# Mutating a Nanobody Against a Veillonella Protein

The target was the putative Se/S carrier protein-like domain-containing protein from Veillonella.

Target sequence: MVGGEALENKKLLVVFTSYYFGDKADKLLTELEVPHQLMATPPELYDMCGLSVQIDPSIVEQVQTILKEHKISTSGLFWYEKGELAVPYKD

Starting nanobody, numbered sequentially along the chain: EVQLVESGGGLVQPGGSLRLSCAASGFRILAYIMSWVRQAPGKGLEWIGRISAVGSTKYNPSLKSLVTISRDNSKNTLYLQMNSLRAEDTATYYCARRDVGFPFLPPDRLDGFDYWGQGTTVTVSS

A model of the two together, with the target as the first chain:
């Protein structure tokens, strides 16, 4: 695009209420062949579990449905781009 | 309660086409891997293929050119399109939901399904 508009590479982070739920989500999404990336929760999200899953925004509704269907507890969903502060996802 | 109900079976001539439906209730198909399986008279179960939670498909190599699996998440319904049907495609066709508690199972393992429909019968006859 134009030089003042960098390519948007923003992803969404799903942050879980515990390491247990983060690990369970990673295994479930892997088994279901849902694209995701397990990662450490960015430090600016203090007091949250240190385990997060990064997803493409295009599948957010499906991932939320999967996690709810399988009773996986999350603490938040955030817009994320390396080098920028995480911003709550508000749909 | 989980329920799977197949429909769309019937009599079709060789070379014909048919689309089967599997209506799901009690769960969201987009949160599971869904499969089609068939059983010809007097034969064992044969895996046809599956659709992943994100819509990616894999098929039995011997059937790949003849079948297409699709779904409509808003109707919570799975479909099997069959083309160029032959007498050997006469069978009862089932949809099945993969149990997500069975890690390390190949996707074509037939004992990895926790719910099955009642089946719909397709007869290919001249």
């Amino acid at each position: 695009m134009v030089g003042g508009e960098a390519l948007e590479n923003k992803k969404l982070l799903v942050v879980f209420t515990s390491y247990y739920f983060g690990d369970k989500a990673d295994k479930l999404l892997t088994e279901l062949e849902v694209p995701h990336q397990l990662m450490a929760t960015p430090p600016e999200l203090y007091d949250m579990c240190g385990l997060s899953v990064q997803i493409d925004p295009s599948i957010v509704e499906q991932v939320q449905t999967i996690l709810k269907e399988h009773k996986i507890s999350t603490s938040g969903l955030f817009w994320y781009e390396k080098g920028e502060l995480a911003v709550p996802y508000k749909d | 309660e989980v329920q799977l109900v197949e429909s769309g079976g019937g009599l079709v001539q060789p070379g014909g086409s048919l689309r089967l439906s599997c209506a799901a209730s009690g769960f969201r198909i987009l949160a599971y891997i869904m499969s089609w399986v068939r059983q010809a008279p007097g034969k064992g179960l044969e895996w046809i293929g599956r659709i992943s939670a994100v819509g990616s498909t894999k098929y039995n190599p011997s059937l790949k050119s003849l079948v297409t699996i699709s779904r409509d998440n808003s109707k919570n319904t799975l479909y099997l399109q069959m083309n160029s049907l032959r007498a050997e495609d006469t069978a009862t066709y089932y949809c099945a939901r993969r149990d997500v508690g069975f890690p390390f199972l190949p996707p074509d393992r037939l004992d990895g399904f926790d719910y099955w429909g009642q089946g719909t019968t397709v007869t290919v006859s001249s």

All structures and binding effects described here were predicted by computation, and none was measured.

## Mutant 1: A31Y and V54M

In the binder's CDR1, A31 lay against target I66 and E69 and made a backbone hydrogen bond to target H70. In CDR2, V54 touched target V34. For binding to the target, the two mutations were predicted to be very harmful, and the starting design remained the current lead.

The mutant could not be placed reliably on the target. Tyrosine may have been too large for the space around A31, although the methionine could also have contributed.

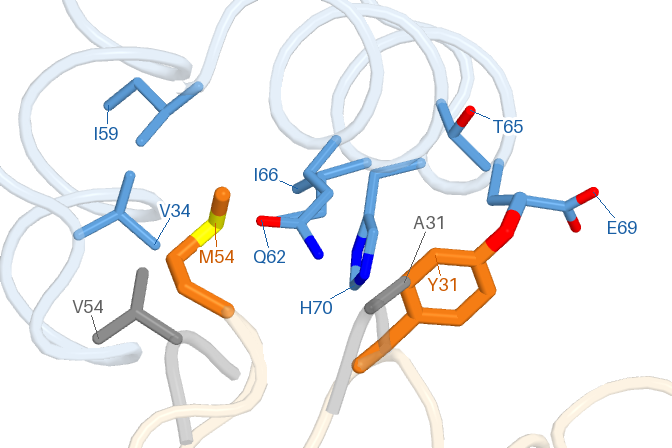
A31Y and V54M near target V34, I66, E69 and H70, with old side chains in gray, new ones in orange and target residues in blue. Dashes in these pictures mark polar contacts in a single prediction; the text counts only contacts that most of the models share.

## Mutant 2: L30F and S56N

L30 in CDR1 rested on target Q62 and T65, with a backbone hydrogen bond to Q62, while S56 in CDR2 had no lasting contact. The predicted effect was favorable for binding, and this mutant became the current lead.

F30 kept the leucine's contacts. N56 formed a hydrogen bond to target E33, which also gained a hydrogen bond from binder S52 and contact with binder V54. The longer asparagine plausibly reached a carboxylate that serine could not, but this pair alone did not show which mutation helped.

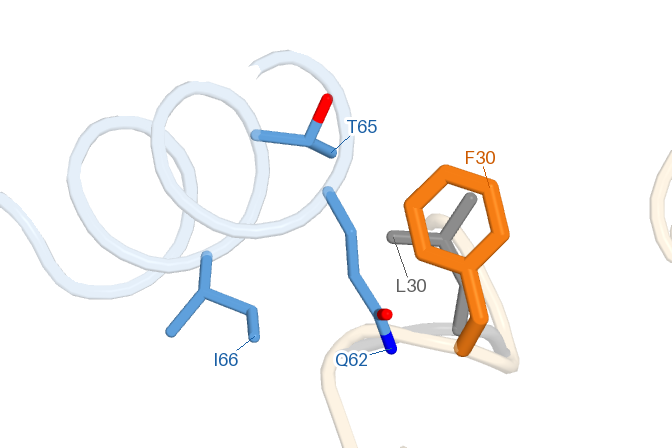
L30F beside target Q62, T65 and I66.

## Mutant 3: R50Y and A53V

In CDR2, R50 formed a salt bridge with target E33, and A53 touched target L32 and made a backbone hydrogen bond to target Q62. Our model estimated that these mutations greatly diminished binding, so neither was kept.

No dependable complex emerged. Tyrosine could not supply the arginine's charge, and the branched valine may have crowded the target. Either could explain the loss.

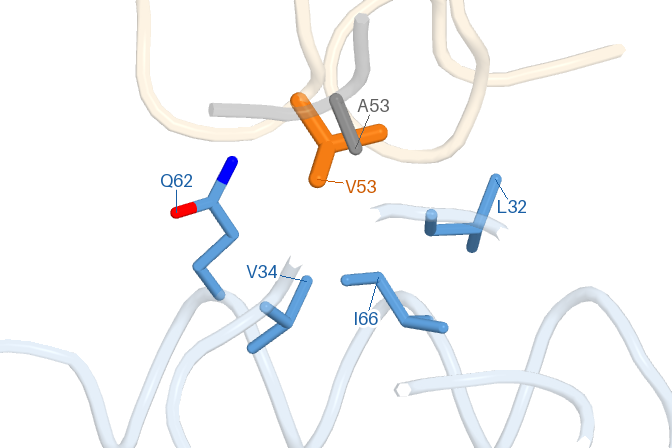
A53V among target L32, V34, Q62 and I66.

## Mutant 4: R28T and A31N

R28 in CDR1 touched target T65 and made a backbone hydrogen bond to target E69. Binder A31 still sat against target I66, E69 and H70. Following these mutations, the binder was expected to bind far more weakly, and the current lead stood.

The binding geometry was too uncertain to interpret. As with tyrosine, a larger residue at position 31 may have fitted poorly against the target helix, but its effect was not separated from that of R28T.

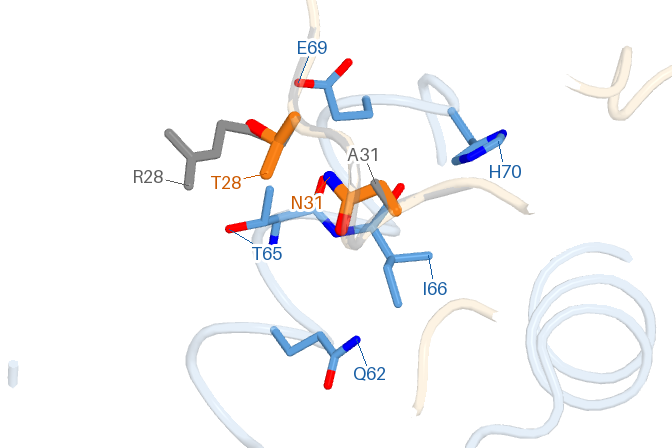
A31N and R28T laid onto the current lead's pose, near target T65, I66, E69 and H70.

## Mutant 5: D99K

D99 in CDR3 had no persistent contact with the target. Predicted affinity improved after its replacement by lysine, and D99K was carried forward.

K99 only grazed target E31. Nearby, binder G101 gained a backbone hydrogen bond to that glutamate, while binder V100 lost contact with it. Exchanging a negative charge for a positive one probably suited this acidic patch, since charges interact at a distance even without a salt bridge.

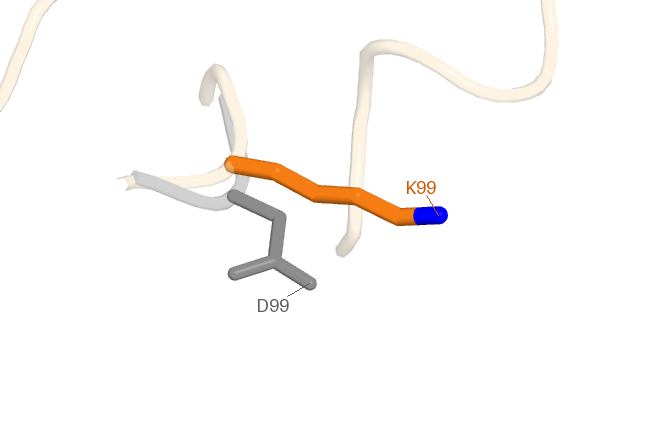
D99K, with no target residue close enough to be drawn.

## Mutant 6: V54G and G101A

Binder V54 lay against target E33 and V34, and G101 in CDR3 made its backbone hydrogen bond to target E31. Modelled binding was enhanced by the two mutations, and both entered the current lead.

G54 formed a hydrogen bond with target L32, backbone to backbone, whereas A101 had no stable contact. Binder R98 gained a salt bridge to target E31, and binder Y32 and N56 settled against target E69 and E33, respectively. Binder A31 lost contact with target E69, as did binder P103 with target E31. The small, flexible glycine may have let CDR2 approach more closely, though neither mutation was tested alone.

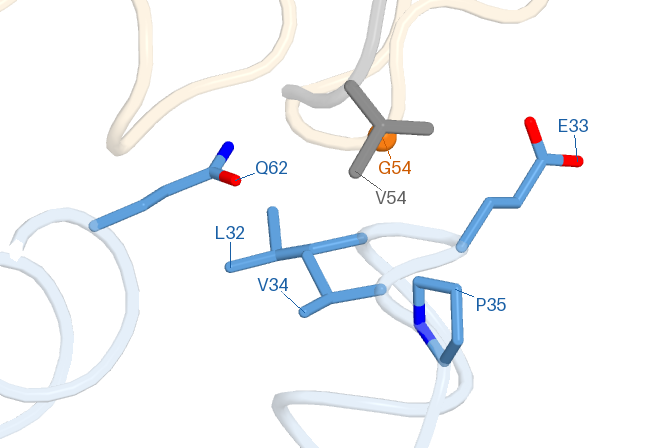
V54G beside target L32, E33, V34, P35 and Q62.

## Mutant 7: F30L

Binder F30 now lay across target E61, Q62 and T65, with its backbone hydrogen bond to Q62. For predicted binding, the return to leucine was essentially inconsequential, and the current lead kept F30.

L30 retained everything except the contact with target E61, and binder A31 regained target E69. Either hydrophobic side chain apparently covered this helix well enough. That hinted that S56N had mattered more in mutant 2, although the surrounding sequence had since changed.

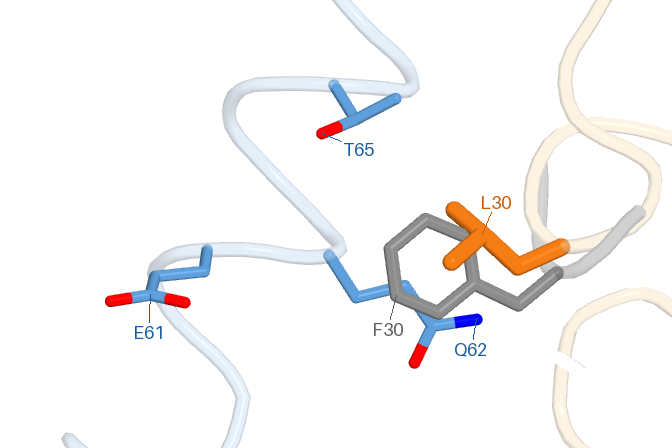
F30L against target E61, Q62 and T65.

## Mutant 8: F30N

The same phenylalanine, resting on target E61, Q62 and T65, was changed to asparagine. The computed effect was unfavorable for binding, so F30 stayed.

N30 preserved the backbone hydrogen bond to target Q62 but none of the packing, and renewed contact between binder A31 and target E69 did not compensate. Even polar residues offer nonpolar carbon surfaces, which leucine and phenylalanine probably covered better than a small amide.

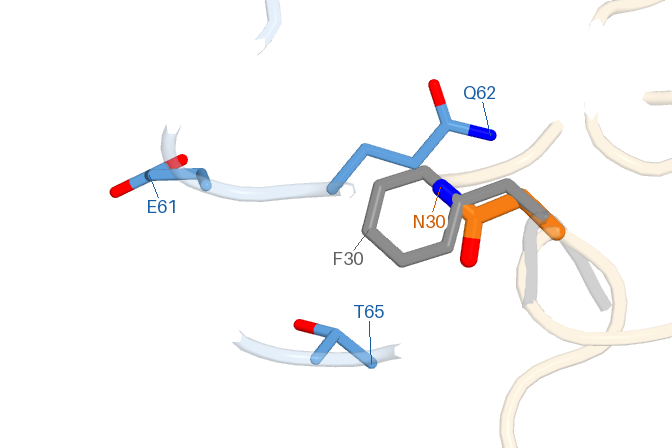
F30N beside target E61, Q62 and T65.

## Mutant 9: A31R and R98H

Binder A31 touched target I66 and kept its backbone hydrogen bond to target H70, while R98 in CDR3 paired with target E31. The model estimated that the mutations sharply diminished binding, and both were dropped.

No trustworthy arrangement of the two proteins was found. Arginine may have overfilled position 31, and the shorter, mostly neutral histidine was unlikely to preserve the salt bridge.

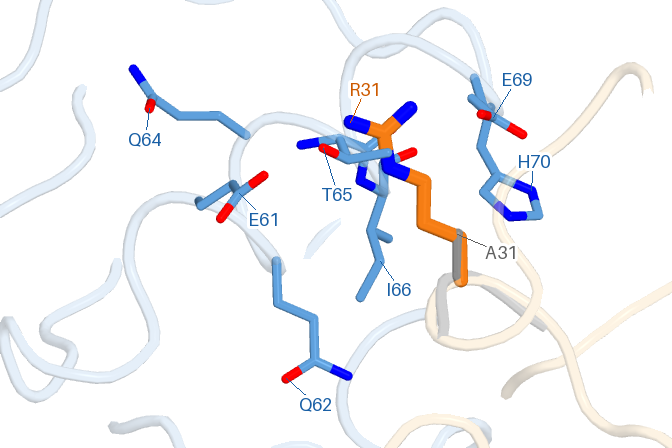
A31R laid onto the current lead's pose, near target Q62, T65, I66, E69 and H70.

## Mutant 10: K58H

K58 in CDR2 only brushed target E33. Following K58H, the binder was predicted to bind about as strongly as before, and the current lead was retained.

H58 formed a hydrogen bond to target E33, but binder R50 lost its salt bridge to the same residue. The gain and the loss may have cancelled, a reminder to check a new contact's neighbors before counting it as a benefit.

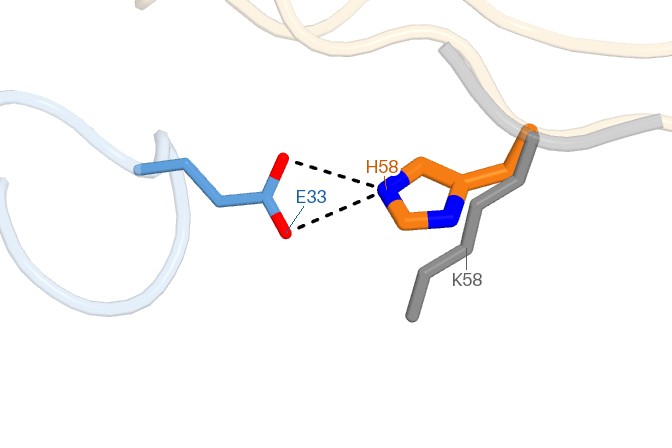
K58H next to target E33.

## Mutant 11: R50S and A53D

Binder R50 supplied the salt bridge to target E33. Binder A53 nestled against target L32 and made backbone hydrogen bonds to target L32 and Q62. Predicted affinity after the two mutations was greatly reduced, and neither was carried forward.

The model could not settle on a binding mode. The pair removed a positive charge and added a negative one near an acidic loop, and aspartate probably also fitted poorly beside the target's leucine.

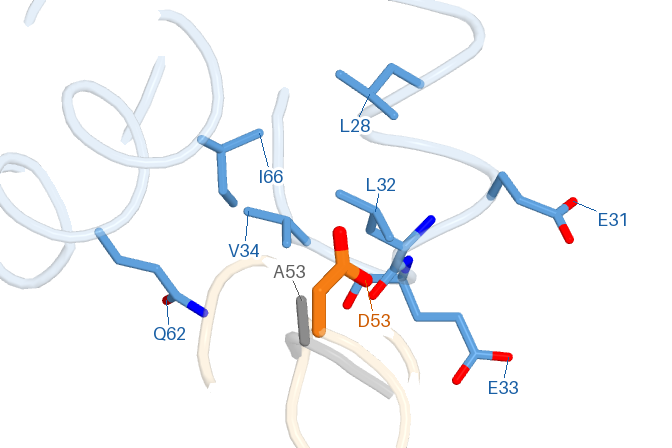
A53D laid onto the current lead's pose, among target L32, E33, V34, Q62 and I66.

## Mutant 12: R28A

Binder R28, which touched target T65 and made a backbone hydrogen bond to target E69, was shortened to alanine. Computed binding was largely unaffected, and R28 stayed in the current lead.

A28 lost the contact with target T65 but kept the hydrogen bond. The arginine side chain therefore seemed to add little, and the backbone interaction did not require it.

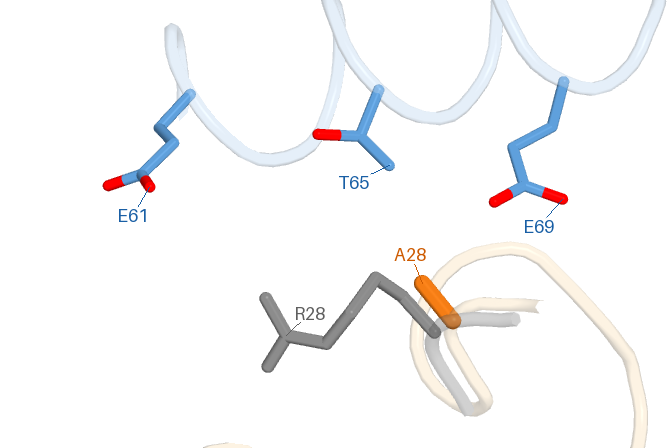
R28A near target E61, T65 and E69.

## Mutant 13: S52N and A53I

S52 in CDR2 touched and hydrogen-bonded to target E33, while its neighbor A53 engaged target L32 and Q62. For binding, enlarging both was predicted to be severely harmful, and the current lead was unchanged.

The resulting complex was too uncertain to assign contacts. Added bulk may have held CDR2 too far from the target for its backbone hydrogen bonds to form.

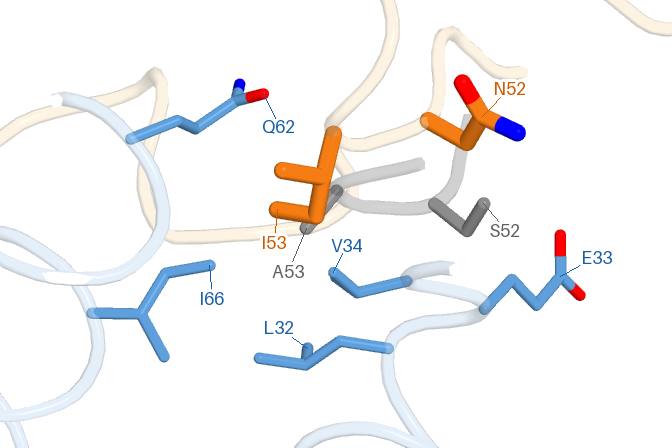
A53I and S52N near target L32, E33, V34, Q62 and I66.

## Mutant 14: S52D and N56W

Binder S52 and N56 each lay against target E33 and hydrogen-bonded to it. The modelled effect of replacing them was strongly unfavorable, so both were retained.

The mutant had no reliable placement. Aspartate would be expected to repel the glutamate, and tryptophan may have been too bulky to replace the amide, but their shares of the loss were unknown.

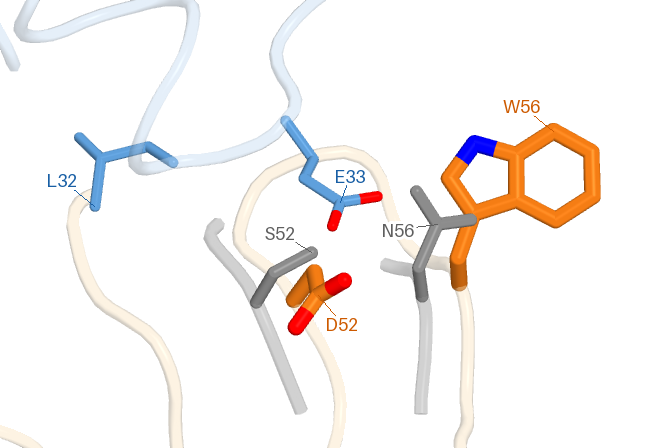
S52D and N56W beside target L32 and E33.

## Mutant 15: A53K

Binder A53, held against target L32 and hydrogen-bonded to target L32 and Q62, was now mutated alone. Our model estimated that lysine drastically diminished binding, and alanine stayed.

No convincing bound structure was obtained, but here the loss could be assigned to one position. The site probably had room only for a small side chain, consistent with the double mutants that carried valine, aspartate or isoleucine there. Even near acidic residues, a positive charge needs space.

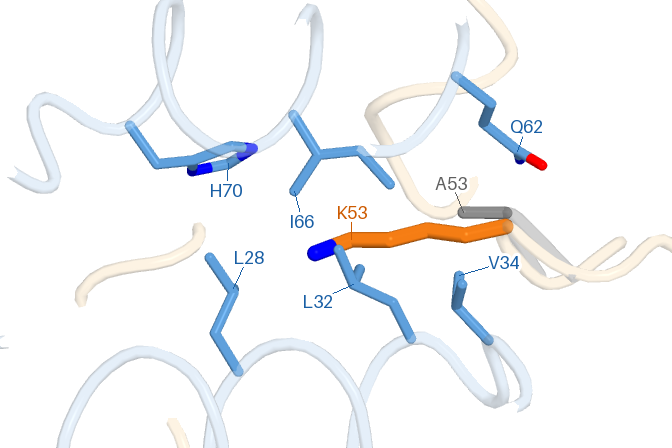
A53K laid onto the current lead's pose, among target L28, L32, V34, Q62, I66 and H70.

## Mutant 16: F30R and Y32N

Binder F30 covered target E61, Q62 and T65. Y32, also in CDR1, leaned on target E69 and H70 and hydrogen-bonded to E69. Following the two mutations, the binder was predicted to bind much more weakly, and neither was kept.

R30 touched target E61, formed a salt bridge with it and kept the backbone hydrogen bond, but no longer covered target Q62 or T65. N32 retained only a hydrogen bond to target E69. Polar bonds apparently could not replace the packing of the two rings.

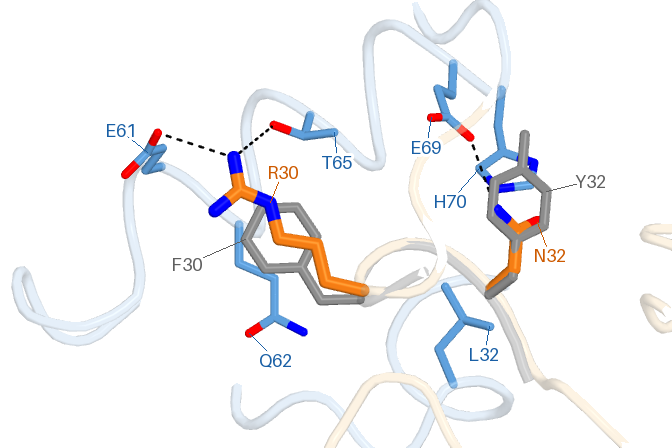
F30R and Y32N near target E61, Q62, T65, E69 and H70.

## Mutant 17: F30S and V100P

Binder F30 lay on target E61, Q62 and T65, and V100 in CDR3 touched target H70. Computed affinity after these mutations was far lower, and the current lead stood.

S30 kept only the backbone hydrogen bond to target Q62. P100 touched target L28 and H70, and binder A31 regained target E69. The lost packing resembled that of F30N and probably contributed, while proline may also have constrained CDR3 unfavorably.

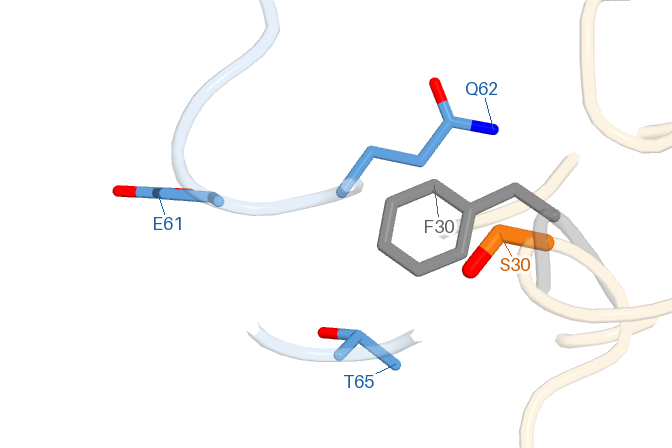
F30S beside target E61, Q62 and T65.

## Mutant 18: F27L

F27 in CDR1 made only glancing contact with target E69. Predicted binding was diminished by its mutation to leucine, so F27 was kept.

L27 touched target E69 just as lightly, so the local contacts did not explain the result. Elsewhere, binder R98 lost its salt bridge to target E31, suggesting that the ring may have helped to position the binder's own loops.

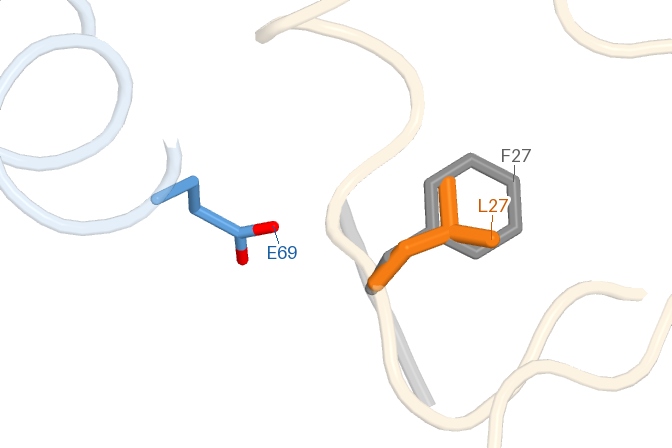
F27L near target E69.

## The final design

The best design was mutant 6, which carried L30F, V54G, S56N, D99K and G101A. It ranked far above the start in predicted binding, and its interface was modelled with confidence.

Final sequence: EVQLVESGGGLVQPGGSLRLSCAASGFRIFAYIMSWVRQAPGKGLEWIGRISAGGNTKYNPSLKSLVTISRDNSKNTLYLQMNSLRAEDTATYYCARRKVAFPFLPPDRLDGFDYWGQGTTVTVSS

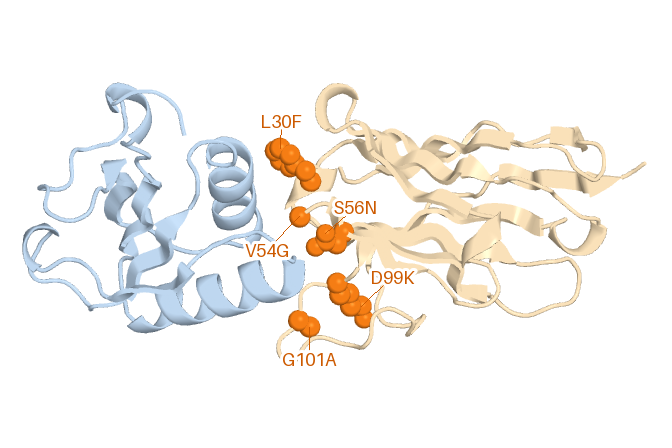
The final complex, with the target in pale blue, the binder in pale orange and side chains that differ from the start as orange spheres.

## What this target wanted from a binder

Along the target helix from E61 to H70, the predictions favored close packing by CDR1. Binder position 30 suited phenylalanine or leucine, whereas every mutant with a polar residue there fared worse. A small A31 and an aromatic Y32 also appeared preferable, though both were changed only in double mutants. Binder position 28 tolerated alanine, while F27 mattered despite scarcely reaching the target.

Around target L32 and E33, the predictions favored a compact CDR2, with alanine at 53 and glycine at 54 making backbone hydrogen bonds. Binder R50, S52 and N56 surrounded target E33 with a positive charge and hydrogen bond donors.

In CDR3, the favored design placed positive R98 and K99 near target E31. Hydrophobic residues completed the interface: binder V100 on target H70, binder F102 on target K24, K27 and L28, binder F104 on target L28 and E31, and, from CDR1, I33 on target L32. The last three binder positions were never varied.

The predictions argued most clearly against a large residue at binder position 53 and against giving up hydrophobic packing at 30. With less certainty, they also disfavored bulk at 31, acidic residues in CDR2 and removal of the arginines at 50 and 98.